The target is the bacterial MEMO1 family protein SPV1_08141, or possibly one domain of it.

Target sequence: MSVRPAAVAGLFYPADRAELCDMIARELAQVDVVSPCPRALVAPHAGYIYSGPTAAYAYALLSKSPVSRVVIAGPAHRVAFRGVAVASSSAFRTPLGDVPLAADGRELAERFDCVAIDDGAHAMEHSLEVQLPFLQTVLGSFELLPLCVGAVEASELADVLESLWGDAQMLFVISSDLSHYHPYAEARRMDLTTIDRILEGQSIDHEQACGATGINAMNILAKQHGLQAQLLDYRNSGDTAGDRDRVVGYASLAFG

Starting nanobody, numbered sequentially along the chain: QVQLVESGGGLVQAGGSLRLSCAASGRTSSIKLMGWFRQAPGKEREFVAAITWGGDNTYYADSVKGRFTISRDNAKNTVYLQMNSLKPEDTAVYYCAALTFVDNDFLGPEAYDYWGQGTQVTVSS

Backbone model:
């Protein structure tokens, strides 16, 4: 079994270890929130200069947490397929080191018809990978269960996630950006509406968020287990390093 | 404020090779990724290959993997697409594109800020 090499180091985040560490530390240092460790997070997956400040609000909550296993559900951007892809790799590599994969992926593929082992779906997919340097920084050692989400119903994905709920040391991370490529004011109106729907437990669509399936699945779990969603930070790329003619929306949310 | 000029297209027999070039000028320091797309008549533009401007990461569409190679010459601000084992299905207008804002999906044409005018590649049987 081979290690999955980083696909987007040097593009979405610095390839140099020291530079990557410094960047994450600076972004985490800007966060001034204290909250109990969440059971689940929503975090954005754009380049760190754009969405890193928002992602930091989610990951800052994990300080001193007992979390040792993380399931990440992120939308497929590179390969079109039905279902949910898990990986057969032994680890996912970043500039900060290798993150070992949990054995649960093979069990999920045997147990759920919508789950299959598909390393090709993961090979170039950034949506899960960009979460890893933050997690490595705030948790140190943990096992990863990577779920690359293709065309699948939110209720089917929710069943998969529910099967993992009994592990108190498992953190659930839903990877998603919000709206894409609208002018600043329009994006803000759309994104705030999307956030309100998420906070109220309402379904959203893929035009509202690329990770809509994962977010909707997490809301199904939140209802089943009595969790409350909380907005931690909202901004868009025009608030960070991008221009304002064509922005991408970012939110961090916690479920707890 | 980035200009892209493609060259190297033409007519070639199936099994043959061509090398496309894309010269970048203007504010090239803002470029994060350079890519090649292609568009056959009646079809949408599709991703072919991309290379990071400052690094060695390369990305390829499945349909061209193993046959096409993307490379760069930073001294000349030029990106190349070496196309080997060409098939009639590779016939298209090939576009060079530059991405200056890394947000999400660099396989989609919507992510790219600057485009060249295109160069025709025709592969005859």
């Amino acid at each position: 079994m081979s290690v999955r090499p980083a696909a987007v180091a040097g593009l979405f985040y610095p390839a140099d270890r020291a530079e990557l560490c410094d960047m994450i530390a600076r972004e985490l240092a800007q966060v001034d929130v204290v909250s109990p460790c969440p059971r689940a997070l929503v975090a954005p997956h754009a380049g760190y200069i754009y969405s890193g400040p928002t992602a930091a609000y989610a990951y800052a909550l994990l300080s001193k947490s007992p979390v040792s296993r993380v399931v990440i559900a992120g939308p497929a951007h590179r390969v079109a397929f039905r279902g949910v892809a898990v990986a057969s790799s032994s680890a996912f590599r970043t500039p900060l080191g290798d993150v070992p994969l949990a054995a649960d992926g093979r069990e999920l593929a045997e147990r759920f018809d919508c789950v299959a082992i598909d390393d090709g779906a993961h090979a170039m997919e950034h949506s899960l990978e960009v979460q890893l340097p933050f997690l490595q920084t705030v948790l140190g050692s943990f096992e990863l269960l990577p779920l690359c989400v293709g065309a699948v119903e939110a209720s089917e994905l929710a069943d998969v996630l529910e099967s993992l709920w009994g592990d108190a040391q498992m953190l659930f991370v839903i990877s998603s950006d919000l709206s894409h490529y609208h002018p600043y004011a329009e994006a803000r109106r759309m994104d705030l509406t999307t956030i309100d729907r998420i906070l109220e437990g309402q379904s959203i669509d893929h035009e509202q968020a690329c990770g809509a399936t994962g977010i909707n699945a997490m809301n199904i779990l939140a209802k089943q287990h009595g969790l409350q969603a909380q907005l931690l930070d909202y901004r868009n790329s025009g608030d960070t390093a991008g221009d304002r003619d064509r922005v991408v929306g970012y939110a961090s949310l916690a479920f707890g | 404020q980035v200009q892209l000029v493609e060259s190297g297209g033409g007519l070639v027999q199936a099994g043959g090779s061509l090398r496309l070039s894309c010269a970048a000028s203007g504010r090239t320091s803002s470029i994060k990724l350079m890519g090649w797309f292609r568009q056959a008549p009646g079809k949408e533009r599709e991703f072919v290959a991309a290379i990071t401007w400052g690094g060695d990461n390369t990305y390829y569409a499945d349909s061209v993997k193993g046959r096409f190679t993307i490379s760069r010459d930073n001294a000349k601000n030029t990106v190349y697409l070496q196309m080997n084992s060409l098939k009639p299905e590779d016939t298209a207008v090939y576009y060079c594109a530059a991405l200056t804002f890394v947000d999400n999906d660099f396989l989609g044409p919507e992510a790219y800020d600057y485009w060249g005018q295109g160069t025709q590649v025709t592969v005859s049987s």

All complexes here are modeled, and the binding outcomes drawn from them are predictions rather than measurements.

Should the binder's valine 102 and asparagine 104 both be swapped to isoleucine, recognition of the target is predicted to deteriorate. In the starting design, our first baseline, these CDR3 residues are well engaged. Val102 rests against the target's Leu11 and Phe12 and makes a backbone hydrogen bond with Gly47, while Asn104 hydrogen-bonds to target His45, His77, His126 and His180. Isoleucine cannot replace those side-chain bonds, but the variant has no reliable pose to confirm a cause. Neither swap is kept.

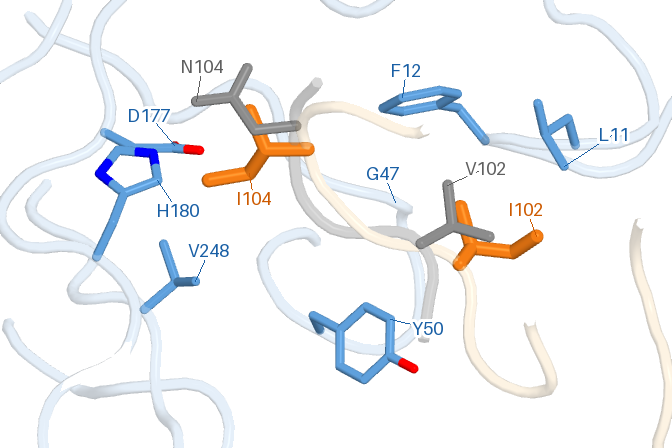
Asparagine 104 and valine 102 to isoleucine near target Leu11, Phe12 and His180, with old side chains gray, new ones orange and target residues blue. Only one of the repeated predictions is pictured each time, with dashes for its possible hydrogen bonds; the discussion ignores those that don't recur across predictions.

The next step assesses tyrosine 59 to asparagine with asparagine 104 to phenylalanine; the binder is predicted to underperform the baseline. Tyr59, in CDR2, hydrogen-bonds to the backbone of target Ala7 and leans on Met124. The shorter asparagine may reach neither, and phenylalanine may crowd the target's histidines. The complex is too uncertain to tell, and the baseline stands.

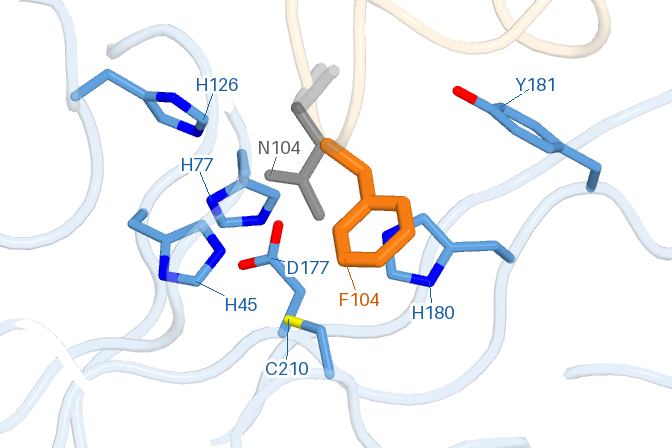
Asparagine 104 to phenylalanine among target His45, His77, His126 and His180.

After threonine 52 to valine and asparagine 104 to proline, modeled binding improves. In CDR2, Thr52 only grazes target Leu11, whereas the similarly shaped but nonpolar valine settles against Gly10. Pro104 gives up the histidine hydrogen bonds, lies against target His126 and bonds through its backbone to Arg78. Nearby, binder Val102 trades its bond to Gly47 for one to Tyr50, while Phe101 loses target Ser237 and Asp103 loses Val248. Proline may steady a useful loop shape, though the credit belongs to the pair. Both swaps enter the baseline.

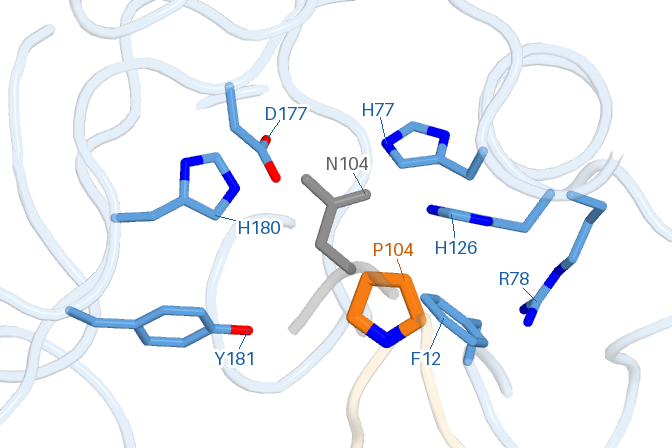
Asparagine 104 to proline near target His77, Arg78 and His126.

For phenylalanine 106 to asparagine, the predicted effect on binding is strongly unfavorable. The CDR3 ring of Phe106 lies against the target's Leu11, Phe12 and Arg78. A small polar amide probably cannot cover this largely nonpolar surface, and the variant finds no dependable placement. Phe106 stays.

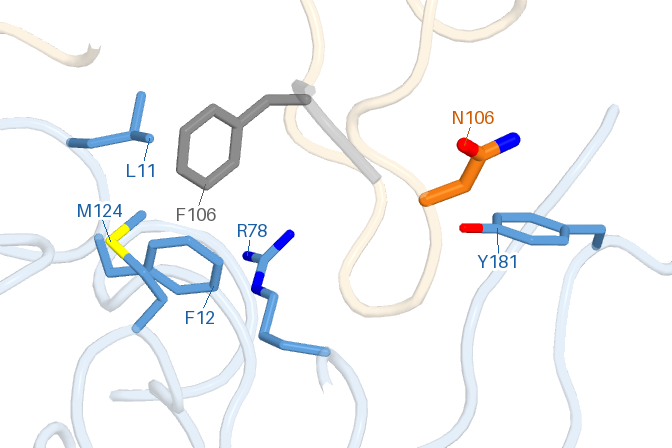
Phenylalanine 106 to asparagine, with the variant laid onto the earlier design's pose beside target Leu11, Phe12 and Arg78.

Should aspartate 103 be changed to asparagine, recognition is expected to improve. Asp103, in CDR3, hydrogen-bonds to target Tyr181, while Asn103 only brushes Tyr181 and Phe12. Its neighbors make the gains: binder Phe101 now meets target Ser237 and Val248, and Pro104 meets His77. Removing a charge beside aromatic rings may let the loop sit more comfortably, even at the cost of a hydrogen bond. Asn103 is carried forward.

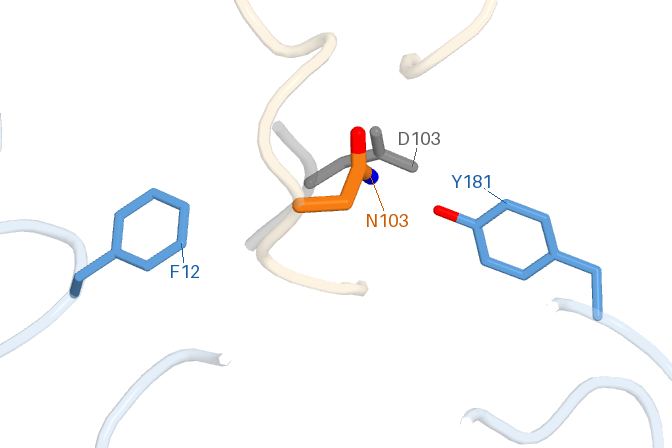
Aspartate 103 to asparagine beside target Phe12 and Tyr181.

Valine 102 to isoleucine is now assessed alone; in the model, the binder performs like the baseline. Both residues nestle against target Leu11, Phe12 and Tyr50 and make the same backbone bond to Tyr50. The site seems to accept an extra carbon without rewarding it. This points toward position 104 as the trouble in the first step, although the loop has changed since then. Valine is retained.

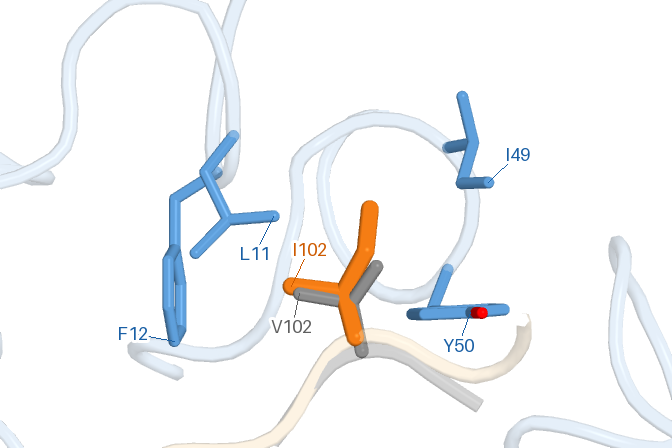
Valine 102 to isoleucine among target Leu11, Phe12, Ile49 and Tyr50.

Following valine 102 to leucine and aspartate 105 to glutamine, predicted binding deteriorates sharply. Leucine branches farther from the backbone than valine or isoleucine and may fit poorly among target Leu11, Phe12 and Tyr50. Binder Asp105 forms a salt bridge with target Arg78 in the starting design but has no consistent contact in this baseline, though it could still shape CDR3. With no trustworthy pose, the two effects cannot be separated, and both swaps are dropped.

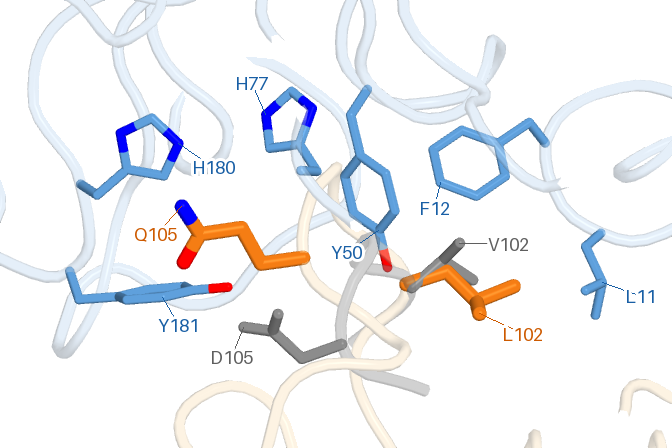
Valine 102 to leucine and aspartate 105 to glutamine near target Leu11, Phe12, Tyr50 and His77.

The step pairing threonine 100 to arginine with phenylalanine 101 to tryptophan has a highly unfavorable computed effect on binding. In CDR3, Thr100 just skims target Tyr50, while Phe101 fits against Tyr50, Tyr181, Ser237 and Val248. Two larger side chains may overfill this space, but the modeling settles on no clear arrangement that would single out either. The baseline is unchanged.

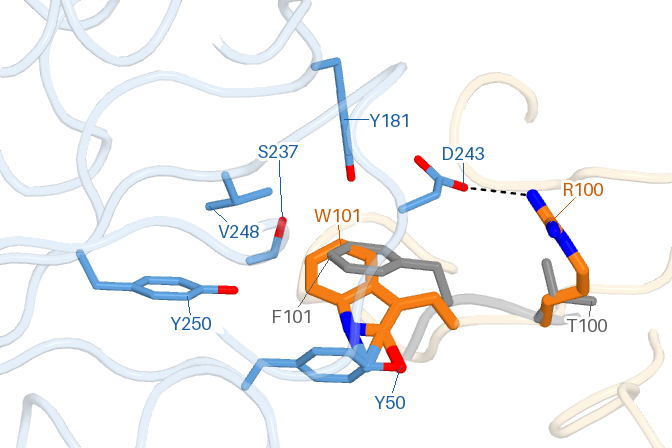
Phenylalanine 101 to tryptophan and threonine 100 to arginine near target Tyr50, Tyr181, Ser237 and Val248.

Should lysine 32 be swapped to aspartate, recognition is predicted to deteriorate greatly. Lys32, in CDR1, lightly touches target Ile49 and Tyr50, and Asp32 is just as faintly in touch with Leu11 and Tyr50. Binder Leu33 gains contact with Leu11, but Val102 loses its backbone bond to Tyr50. A short, acidic side chain may be unwelcome at this nonpolar edge, though the contacts hardly explain so large a drop. Lys32 remains.

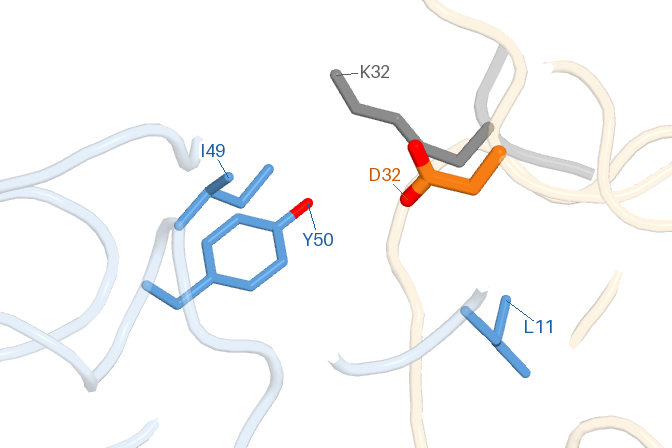
Lysine 32 to aspartate near target Leu11, Ile49 and Tyr50.

With valine 102 to methionine and aspartate 113 to isoleucine, the binder is expected to underperform the baseline by a wide margin. Long, flexible methionine may not reproduce valine's compact fit against target Leu11, Phe12 and Tyr50. Asp113, late in CDR3, has no lasting contact with the target but might support the loop's base. The variant cannot be placed with confidence, so the cause stays open and neither swap is adopted.

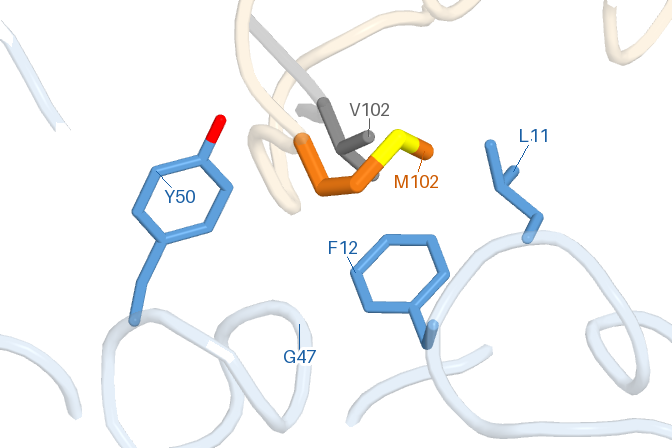
Valine 102 to methionine near target Leu11, Phe12, Gly47 and Tyr50.

After glycine 54 to lysine, modeled binding improves greatly. Gly54, in CDR2, makes no regular contact, and Lys54 merely brushes target Gly10 and Ala15. Elsewhere, binder Phe106 gains target Met124 while Phe101 lets go of Val248. Replacing glycine may restrain the loop, or the added positive charge may help, but these small contact changes do not account for the size of the gain. Lys54 joins the baseline.

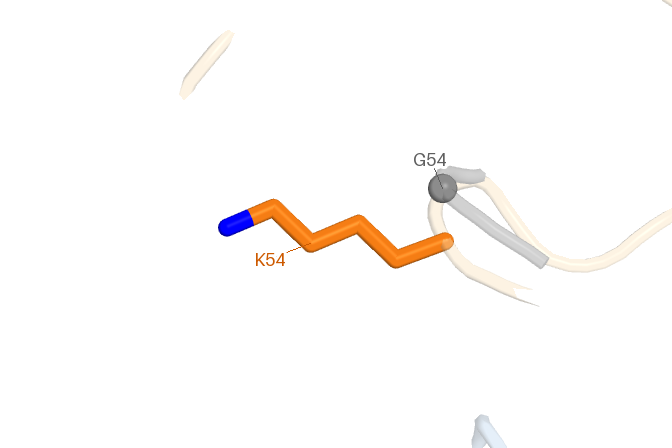
Glycine 54 to lysine, with the old binder laid onto the new pose and no target residue close enough to be drawn.

For glycine 55 to lysine together with phenylalanine 106 to leucine, the predicted effect is strongly unfavorable. Binder Gly55 sits at the fringe, grazing target Ala15, whereas Phe106 now spans Leu11, Phe12, Arg78 and Met124. Lysine could strain the CDR2 turn, and leucine offers less surface than the ring. No convincing pose emerges to distinguish these possibilities, and both swaps are set aside.

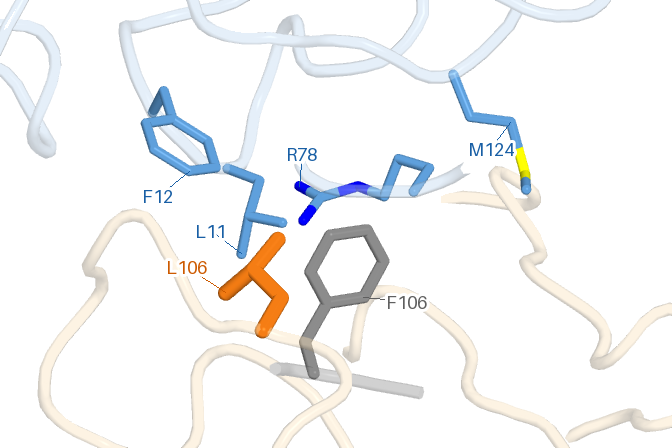
Phenylalanine 106 to leucine near target Leu11, Phe12, Arg78 and Met124.

Should lysine 32 be changed to arginine and asparagine 103 back to aspartate, recognition is expected to deteriorate. Arg32 keeps lysine's charge and its glancing contacts with target Gly10, Leu11 and Ile49. Asp103 restores the hydrogen bond to target Tyr181, while binder Leu107 loses its hold on Arg78. The result agrees with the earlier preference for a neutral residue at 103, although arginine may contribute. The baseline holds.

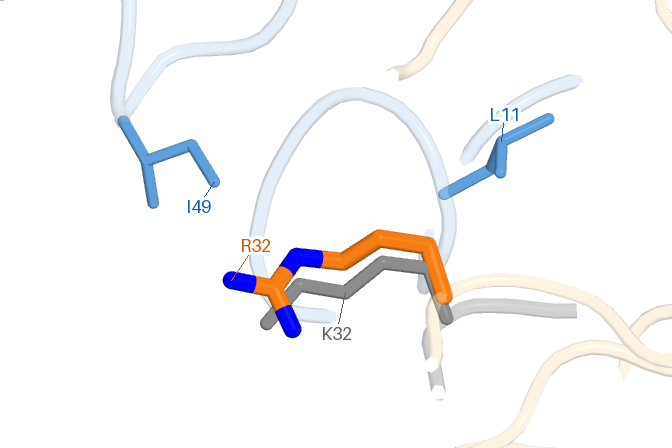
Lysine 32 to arginine beside target Leu11 and Ile49.

Phenylalanine 106 to leucine is assessed by itself; the binder is predicted to fall far short of the baseline. Leu106 keeps target Leu11 but loses Phe12, Arg78 and Met124, and binder Val102 no longer rests on Tyr50. Being hydrophobic is apparently not enough here, and the ring's broad, flat face seems to matter. This swap alone could explain the drop seen alongside lysine at 55. Phenylalanine is kept.

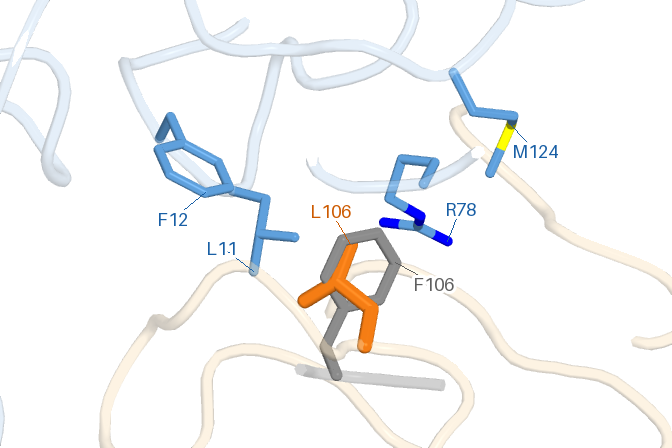
Phenylalanine 106 to leucine, as a single swap, among target Leu11, Phe12, Arg78 and Met124.

After valine 102 to threonine, computed binding deteriorates steeply. Thr102 still touches target Leu11 and Phe12, adds Gly47 and hydrogen-bonds to the Leu11 backbone, and binder Pro104 gains Phe12. However, both the packing against target Tyr50 and the backbone bond to it disappear. Since threonine is nearly valine's shape, the likely problem is a hydroxyl in a site suited to nonpolar atoms. Val102 stays.

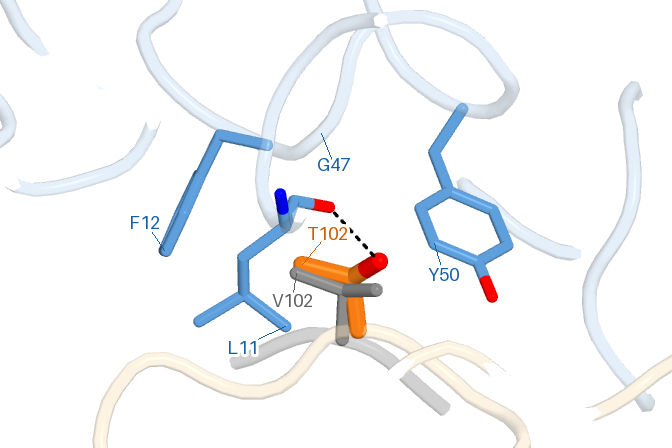
Valine 102 to threonine near target Leu11, Phe12, Gly47 and Tyr50.

The best design overall carries threonine 52 to valine, glycine 54 to lysine, aspartate 103 to asparagine and asparagine 104 to proline. Its interface is modeled with confidence, and it is predicted to bind far better than the starting nanobody.

Final sequence: QVQLVESGGGLVQAGGSLRLSCAASGRTSSIKLMGWFRQAPGKEREFVAAIVWKGDNTYYADSVKGRFTISRDNAKNTVYLQMNSLKPEDTAVYYCAALTFVNPDFLGPEAYDYWGQGTQVTVSS

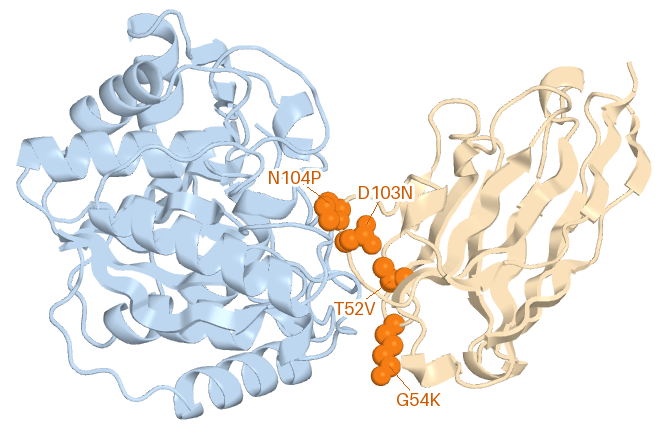
The whole final complex, with the target pale blue, the binder pale orange and the side chains that differ from the start as orange spheres.

The predictions favor a binder that covers the target's Leu11 and Phe12 with well-fitted nonpolar side chains. Position 106 prefers phenylalanine, which also reaches target Arg78 and Met124. Position 102 suits valine or isoleucine, both nonpolar and branched next to the backbone, with a backbone bond to target Tyr50. Around them, binder Phe101 lies against Tyr50 and Ser237, Pro104 against His77 and His126, and Leu107 against Arg78. Binder Leu33 and Val52 add cover on Leu11, while Asn57 and Tyr59 hydrogen-bond to the target backbone, both at Ala7 and Asn57 also at Ala9. Neutral asparagine at 103 and lysine at 54 are favored despite little direct contact.

The predictions argue against smaller side chains at 106, a polar one at 102 and aspartate at 32 or 103. Leucine or methionine at 102, isoleucine or phenylalanine at 104, and extra bulk at 100 and 101 are also suspect, though seen only in paired swaps. On this target, a close nonpolar fit appears to count for more than an added hydrogen bond.